Interviewer: Which surface does the binder cover? The target is a GyrI-like domain-containing protein from Tessaracoccus.

Target: MTDTTDPTTPQVVNRDPATTAAVRAHERMDNLAQLYDRAFPALAEVLGQQGLEHGAPFGMYGPVDEGVVDIEIGFTTSAPVEPSGDVVPGQLPGGEYATMTHVGPYDGLGASWEALGQWIKEQGRTSGQTVFEVYTDDPVGSDPAALRTDLFWSLV

Starting minibinder: SEEDAGLPPEERLRRLWRRLLHLRAIYGLLIFAMNSDGSGLTFFEPEAAQKNGELSPEEKARRRKIIEEILKNLKADMEKRQKEYDEAMKEYN

Predicted structure:
Amino acid sequence: MTDTTDPTTPQVVNRDPATTAAVRAHERMDNLAQLYDRAFPALAEVLGQQGLEHGAPFGMYGPVDEGVVDIEIGFTTSAPVEPSGDVVPGQLPGGEYATMTHVGPYDGLGASWEALGQWIKEQGRTSGQTVFEVYTDDPVGSDPAALRTDLFWSLV
Amino acid sequence: SEEDAGLPPEERLRRLWRRLLHLRAIYGLLIFAMNSDGSGLTFFEPEAAQKNGELSPEEKARRRKIIEEILKNLKADMEKRQKEYDEAMKEYN
């Protein structure tokens, strides 16, 4: 029996859709640095100009083929953003997800995703195509060993 | 980095953290894809996973080589970004 008060243990949840402001790209993964360098400043500027409150940053990863990825990065928001430049309104899709919280430095994120994927198989479930991370803790004033990253992998 | 010069120290730190974290997440997913017997492909490259039994050894090797080159380039960029983040954290403290 999974303890629902221990977020580092994988579990199944249902999420409502979450409104986002996002930048989307279809790009080689080794060219993503330039995307990240321009996207978050643009997001912050547009949201500030429109007076929109935002929540945690997220990254949502679509299909990859031969190193080219569909990626969407941004923030959850209180209302849909008016499109401006590369910044568009979006959504973290609602539905059923396998989820767990990764605690600690970024180095272990791959292992956490692997553990979640293996757990889905152990549950006899089939993973879907929606994969995203939500970075719920502010690094300012936080112990890096305690930073949380919430992982979500859709189920079919 | 020059785009960050006018930001409050806390916001500059958060921006560097977001860049580093996303790149490290992608790097980890690629390592997972390379090292798995198919589970990483199902997660990360679902169309390639569907075709995995149909791909020639030549084609599998070509795909692996592309990923290896990407990992090399990403590692260098991640090391640069880790240094920028560490310097910003030290300045903040």
């Amino acid at each position: 029996m999974t303890d629902t008060t221990d977020p580092t243990t994988p579990q199944v949840v249902n999420r409502d859709p979450a409104t986002t402001a996002a930048v989307r790209a279809h790009e080689r993964m080794d060219n993503l640095a330039q995307l990240y360098d321009r996207a978050f400043p643009a997001l912050a500027e547009v949201l500030g100009q429109q007076g929109l409150e935002h929540g945690a940053p997220f990254g949502m990863y679509g299909p990859v083929d031969e190193g080219v990825v569909d990626i969407e990065i941004g923030f959850t928001t209180s209302a849909p953003v008016e499109p401006s430049g590369d910044v568009v309104p979006g959504q973290l899709p609602g539905g059923e997800y396998a989820t767990m919280t990764h605690v600690g430095p970024y180095d272990g994120l791959g292992a956490s995703w692997e553990a979640l994927g293996q757990w889905i198989k152990e549950q006899g479930r089939t993973s879907g195509q929606t994969v995203f991370e939500v970075y719920t803790d502010d690094p300012v004033g936080s112990d890096p060993a305690a930073l949380r990253t919430d992982l979500f992998w859709s189920l079919v | 980095s020059e785009e960050d010069a006018g930001l409050p120290p806390e916001e500059r730190l958060r921006r560097l953290w977001r860049r580093l974290l996303h790149l490290r997440a992608i790097y980890g997913l690629l390592i997972f894809a390379m090292n798995s017997d198919g589970s990483g492909l199902t997660f990360f490259e679902p169309e390639a996973a569907q075709k995995n039994g149909e791909l020639s050894p030549e084609e599998k090797a070509r795909r692996r080589k592309i990923i290896e080159e990407i990992l090399k380039n990403l590692k260098a960029d991640m090391e640069k970004r880790q240094k920028e983040y560490d310097e910003a954290m030290k300045e903040y403290n």

Designer: Aromatic side chains on the target's strands and flanking helices, bordered by acidic loops. The binder's first helix lies across them, helped by a loop and its third helix. Every structure and binding effect here is computed, not measured.

Interviewer: What does the opening round, R18Y, do?

Designer: Computed binding goes up. On the first helix, Tyr18 keeps arginine's contacts with the target's Phe40 and Phe75 and adds Pro57. A ring probably suits this nonpolar patch better than a charge. This becomes the running best.

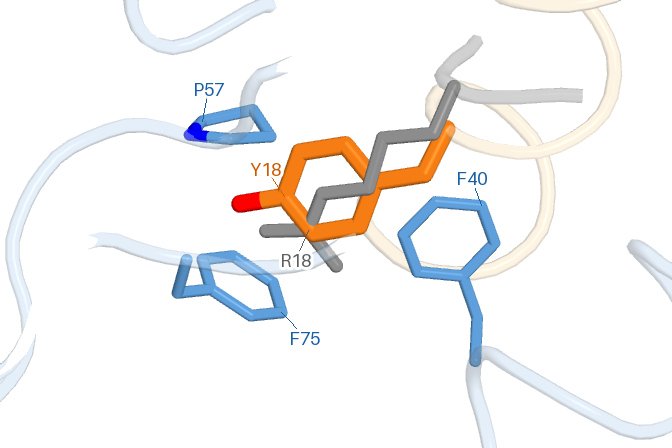
R18Y beside the target's Phe40, Pro57 and Phe75, with the old side chain gray, the new orange and target residues blue. Only one of the repeated predictions is pictured each time, with dashes for its possible hydrogen bonds; the text counts only contacts that most of the models share.

Interviewer: And D4T, L13V, R24D and I70L together?

Designer: Computed binding holds about level, so they are left behind. The pose shifts: the binder's Asp24 gains hydrogen bonds to the target's backbone at Leu109 and Gly110, while third-helix Leu70 loses the target's Arg28 and Met29. Gains and losses may cancel.

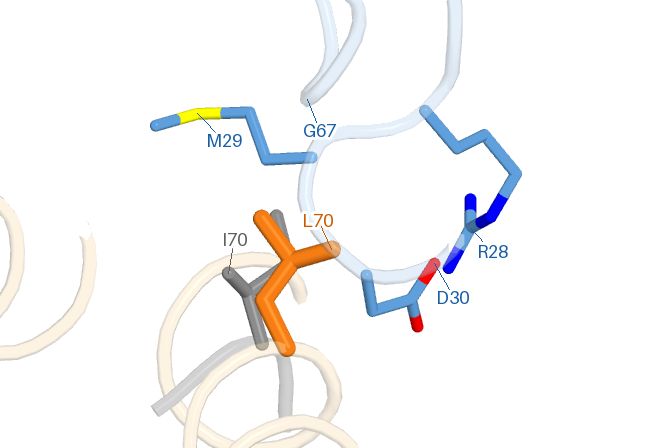
I70L near the target's Arg28, Met29, Asp30 and Gly67, with the old binder laid onto the new pose.

Interviewer: What about R14M?

Designer: Computed binding goes down. Arg14, on the first helix, forms a salt bridge with the target's Asp138 and touches Val140. Uncharged methionine rests against Pro139 instead, and the binder's Glu10 also leaves Val140.

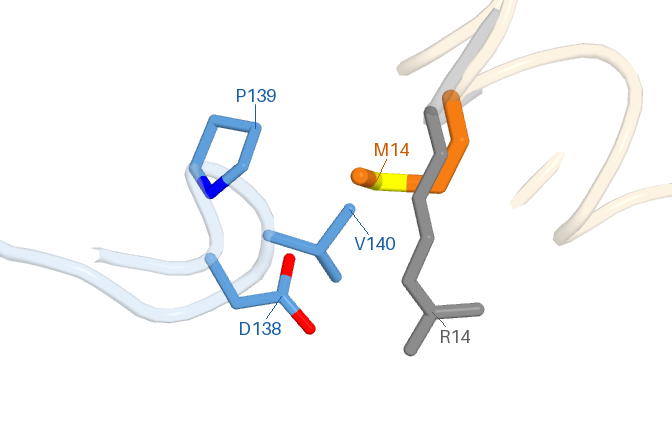
R14M with the target's Asp138, Pro139 and Val140.

Interviewer: How do R14K, L23W and L30W fare?

Designer: They take computed binding down. The binder's Lys14, though positive, finds no lasting partner, and Trp23 trades the target's Ala33 and Tyr36 for Tyr106. The bulky tryptophans may explain an accompanying shift in pose.

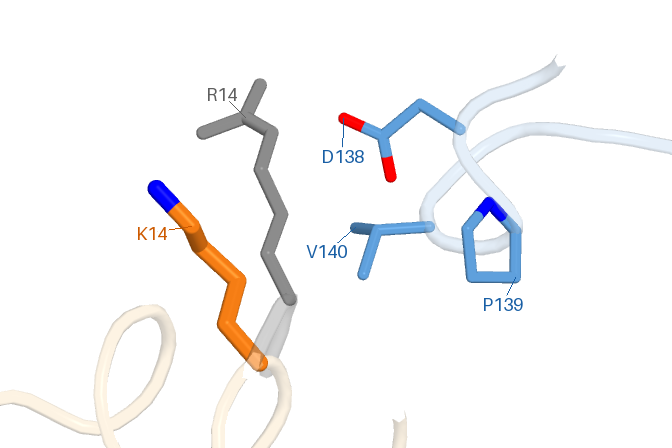
R14K with the target's Asp138, Pro139 and Val140.

Interviewer: Take A25D, E69F and D77S.

Designer: Computed binding goes down sharply. First-helix Asp25 hydrogen-bonds to the target's Tyr61 and Tyr135, but brings a negative charge close to Glu133. On the third helix, Phe69 gives up a salt bridge to the target's Arg28. Either could be costly.

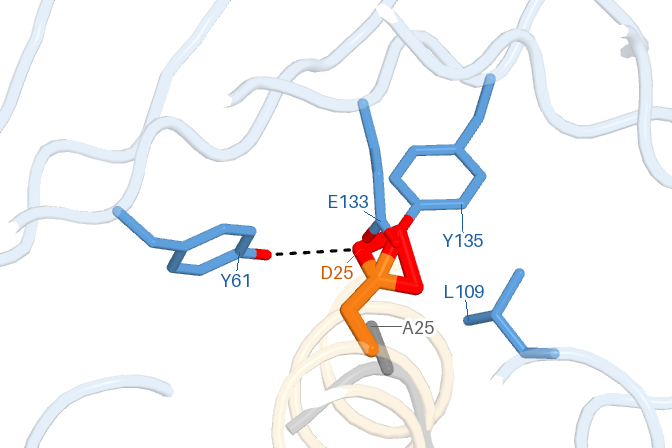
A25D among the target's Tyr61, Leu109, Glu133 and Tyr135.

Interviewer: What happens with R14H, W17L and F32I?

Designer: Computed binding goes a long way down, and the binder can't be placed reliably, so the new contacts are unknown. Besides its arginine, the first helix loses Trp17, which lay against the target's Pro139 and Leu147, and Phe32, which met Gly110, Trp113 and Glu114.

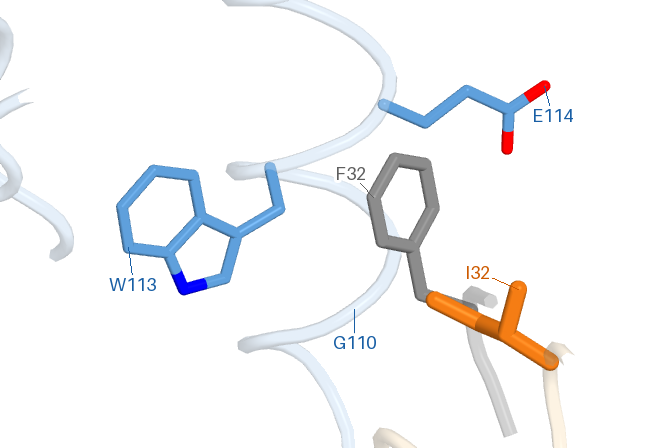
F32I near the target's Gly110, Trp113 and Glu114, with the variant laid onto the earlier pose.

Interviewer: And R14M with H22T and R81Y?

Designer: Down goes computed binding, by a wide margin. First-helix His22 reached the target's Tyr36, Phe40, Ile73 and Tyr135 and hydrogen-bonded to Phe58's backbone. Threonine keeps only Tyr36, probably leaving a cavity. Salt bridges to the target's Asp138 and Asp37 vanish too, so the blame may be shared.

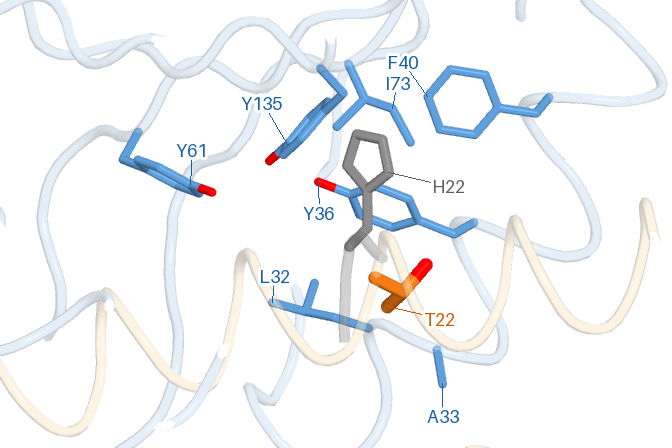
H22T amid the target's Leu32, Ala33, Tyr36, Phe40, Tyr61, Ile73 and Tyr135.

Interviewer: What of Y18S, F32V, F44Y and D77P?

Designer: Computed binding goes down steeply. The binder's Ser18 loses the target's Pro57 and Phe75, Val32 loses Trp113, and proline may distort the third helix. In the binder's loop, Tyr44 gains a backbone hydrogen bond to the target's Val64, evidently too little to compensate.

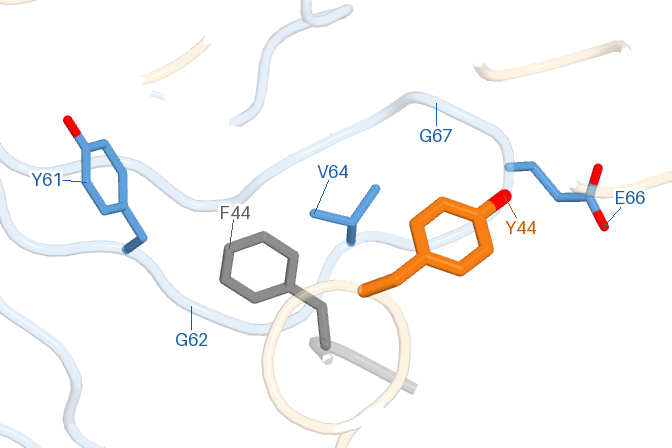
F44Y near the target's Tyr61, Gly62, Val64, Glu66 and Gly67.

Interviewer: Suppose the mutations are H22R, L41I and F44Y.

Designer: Then computed binding goes down. The binder's Arg22 preserves the backbone hydrogen bond but loses the target's Phe40 and Tyr135, while Tyr44 leaves the target's Tyr61. A flexible, charged chain may fill the aromatic pocket less well than a ring.

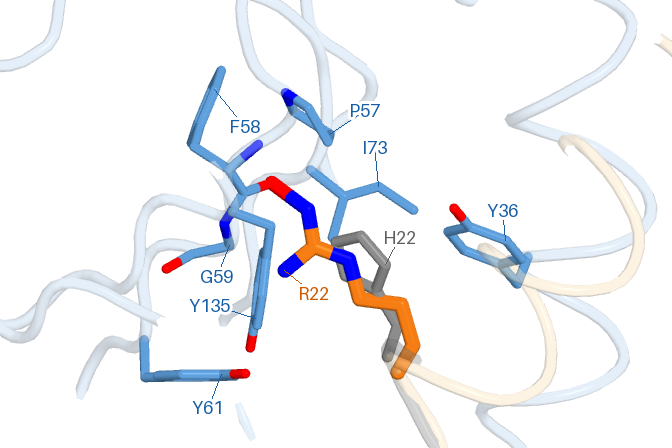
H22R amid the target's Tyr36, Pro57, Phe58, Gly59, Tyr61, Ile73 and Tyr135.

Interviewer: How about R19Q, F32A, R62H and E69A?

Designer: This set sends computed binding down. The binder gives up salt bridges from first-helix Arg19 to the target's Asp37, and from third-helix Arg62 and Glu69 to Glu66 and Arg28. Its Ala32 reaches only the target's Glu114. These losses can't be weighed separately.

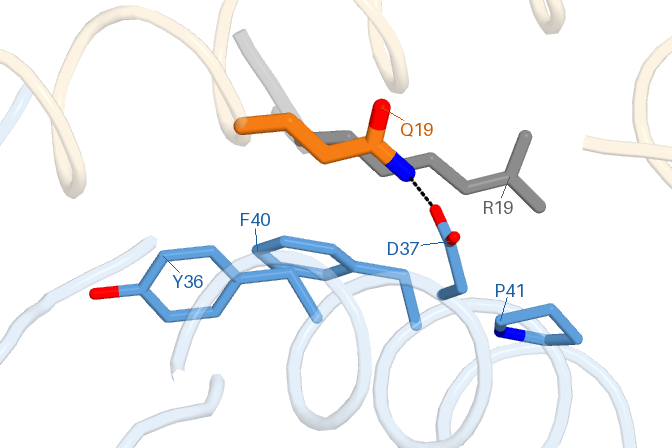
R19Q near the target's Tyr36, Asp37, Phe40 and Pro41.

Interviewer: And R15Q, H22F, F32L and T42D?

Designer: Computed binding goes up, making this the running best. The binder's Phe22 forgoes histidine's hydrogen bond but keeps its packing and extends it to the target's Pro57, Phe58 and Gly59. In the loop, Asp42 hydrogen-bonds to the backbone of the target's Val64. Both plausibly help, though neither is isolated. The binder's Gln15 moves from the target's Pro41 to Phe40, and its Leu32 lets go of Trp113.

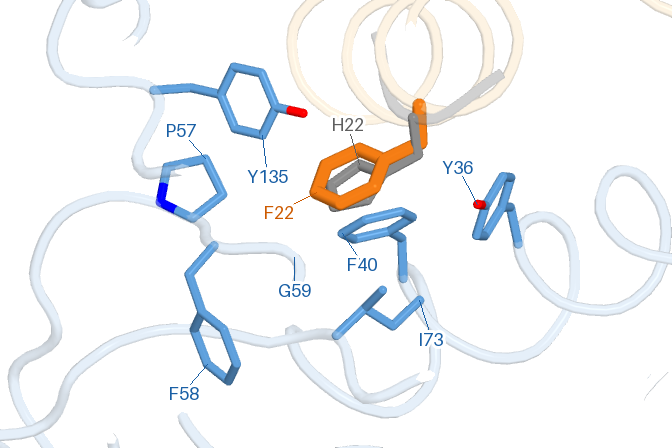
H22F amid the target's Tyr36, Phe40, Pro57, Phe58, Gly59, Ile73 and Tyr135.

Interviewer: What does E59A do?

Designer: With it, computed binding goes down. Third-helix Glu59 sat near the target's Glu66, so removing it should ease repulsion, and the local contacts don't explain the result. Elsewhere the binder's loop rearranges and Asp42 releases the target's Val64, which may contribute.

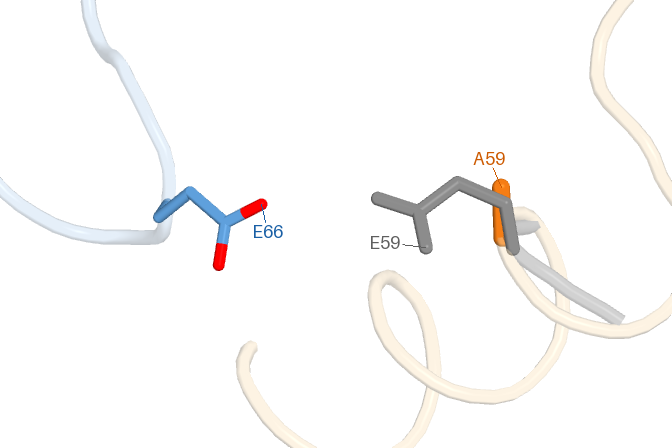
E59A beside the target's Glu66.

Interviewer: Consider Q15Y, A25Y and D42T.

Designer: Computed binding moves down. The binder's Tyr25 packs among the target's Tyr61, Leu109, Trp113 and Glu133, even hydrogen-bonding to Trp113. But its Phe22 loses the target's Pro57 and its Leu29 loses Tyr61, which suggests crowding. Its Thr42 also drops the hydrogen bond to Val64.

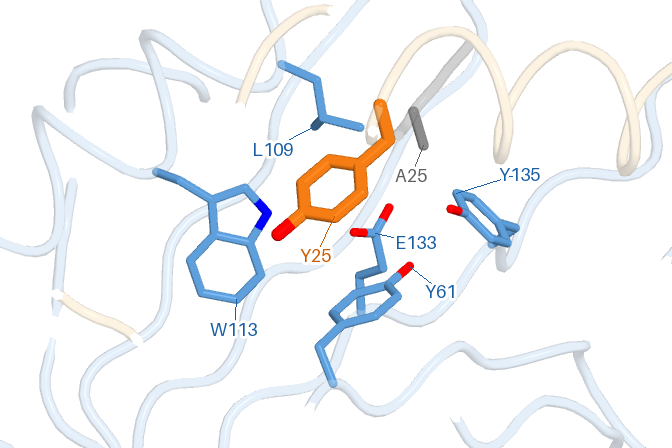
A25Y among the target's Tyr61, Leu109, Trp113, Glu133 and Tyr135.

Interviewer: And R14M on the present running best?

Designer: Computed binding stays about the same, and arginine is kept. Methionine again forfeits the salt bridge, but now lies against the target's Asp138 as well as Pro139. The bridge's value seems to depend on the surrounding design.

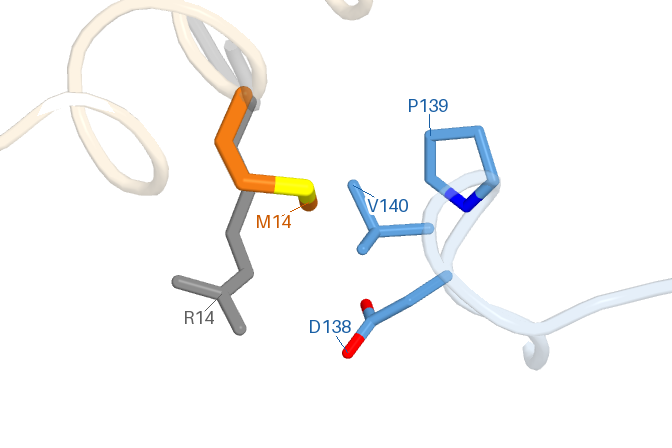
R14M alongside the target's Asp138, Pro139 and Val140.

Interviewer: What comes of E10F, L23V and D42E?

Designer: Computed binding goes down. First-helix Phe10 and Val23 keep their predecessors' partners on the target, Val140 for the former and Ala33 and Tyr36 for the latter. The binder's Glu42, however, loses the target's Val64, so aspartate's shorter reach may matter.

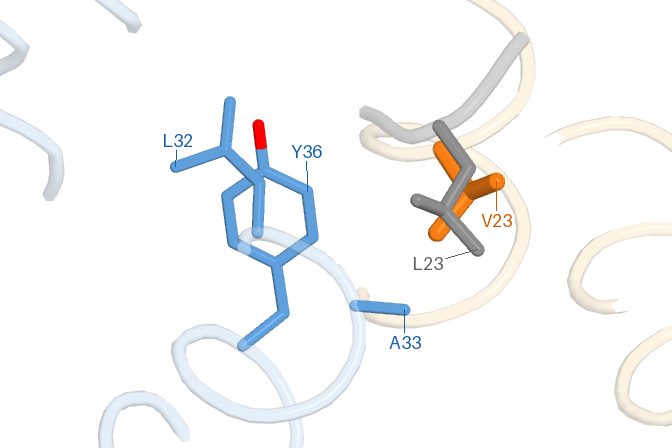
L23V near the target's Leu32, Ala33 and Tyr36.

Interviewer: And L23A, E59D and I70V?

Designer: They bring computed binding down. The binder's Ala23 only grazes the target's Tyr36, and Val70 no longer reaches Arg28 or Gly67. Smaller side chains probably loosen both helices' packing, and the loop's hydrogen bond to the target's Val64 also disappears.

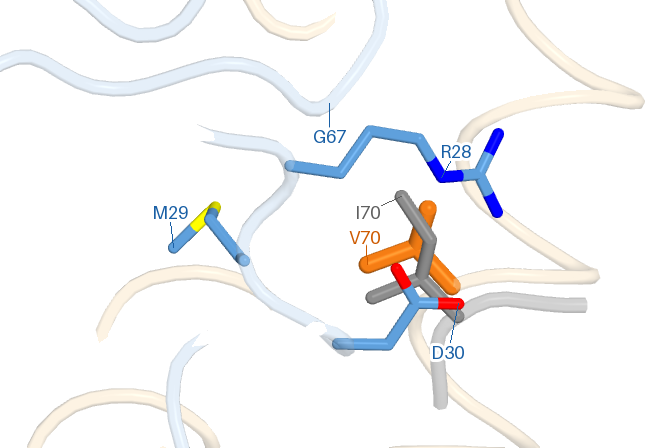
I70V near the target's Arg28, Met29, Asp30 and Gly67.

Interviewer: What about R24Q?

Designer: Computed binding is essentially unchanged, and the running best stands. On the first helix, Gln24 still lies against the target's Tyr106 but loses the salt bridge to Asp107, which therefore seems dispensable.

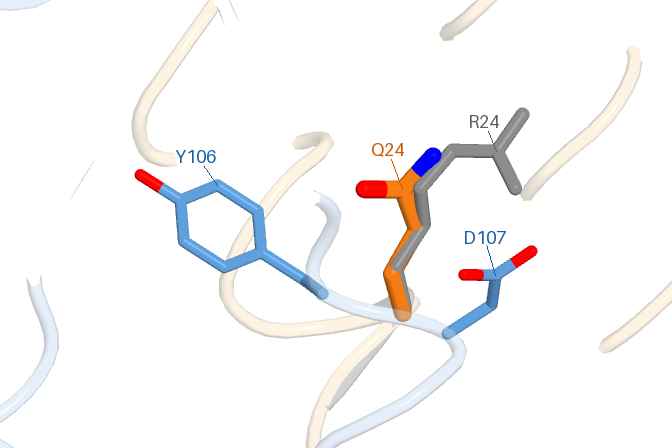
R24Q beside the target's Tyr106 and Asp107.

Interviewer: How do L21Q, S39T and E45D turn out?

Designer: Computed binding goes up, and they are carried forward. First-helix Gln21 keeps the target's Tyr106 but loses Tyr135, and neither loop residue holds a lasting contact, so the gain isn't readily explained. Nearby, the binder's Gln15 picks up the target's Pro41 and Tyr18 picks up Pro139, perhaps reflecting a better-seated helix.

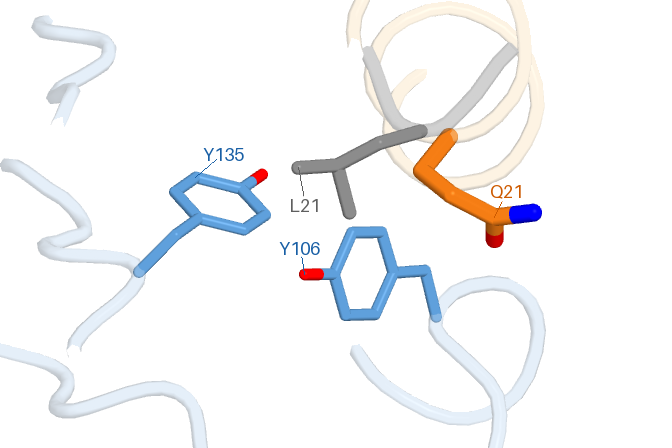
L21Q beside the target's Tyr106 and Tyr135.

Interviewer: Which design is best overall?

Designer: That one, with R15Q, R18Y, L21Q, H22F, F32L, S39T, T42D and E45D. Its computed binding is far above the start's, and its interface is predicted with confidence.

Final design: SEEDAGLPPEERLRQLWYRLQFLRAIYGLLILAMNSDGTGLDFFDPEAAQKNGELSPEEKARRRKIIEEILKNLKADMEKRQKEYDEAMKEYN

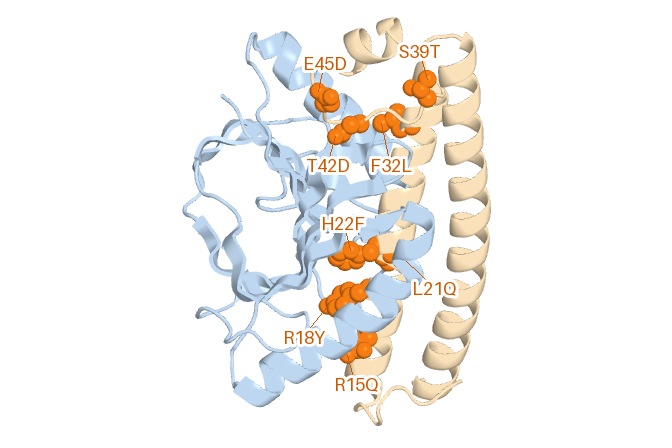
The final complex, target pale blue and binder pale orange, with side chains that differ from the start as orange spheres.

Interviewer: So what does this target want from a binder?

Designer: The predictions favor aromatic rings on the first helix: Tyr18 against the target's Phe40, Pro57 and Phe75, and Phe22 in the pocket lined by Tyr36, Ile73 and Tyr135. Only the tyrosine's benefit is isolated. Around them, the favored binder keeps Trp17 by the target's Pro139, Leu23 by Tyr36 and Ile70 by Met29. Its loop offers Asp42 to the backbone of the target's Val64, and Phe43 and Phe44 to Trp113 and Trp153.

At the rim, they favor complementary charges: the binder's Arg14, Arg62, Glu69 and Arg81 facing the target's Asp138, Glu66, Arg28 and Asp37, although Arg14 matters only in some settings and Arg24 appears replaceable.

On evidence from combined mutations, they disfavor shrinking the binder's side chains at 18, 22, 23 or 70, putting arginine at 22, replacing the small Ala25 with an acid or a bulky ring, and placing proline within the third helix.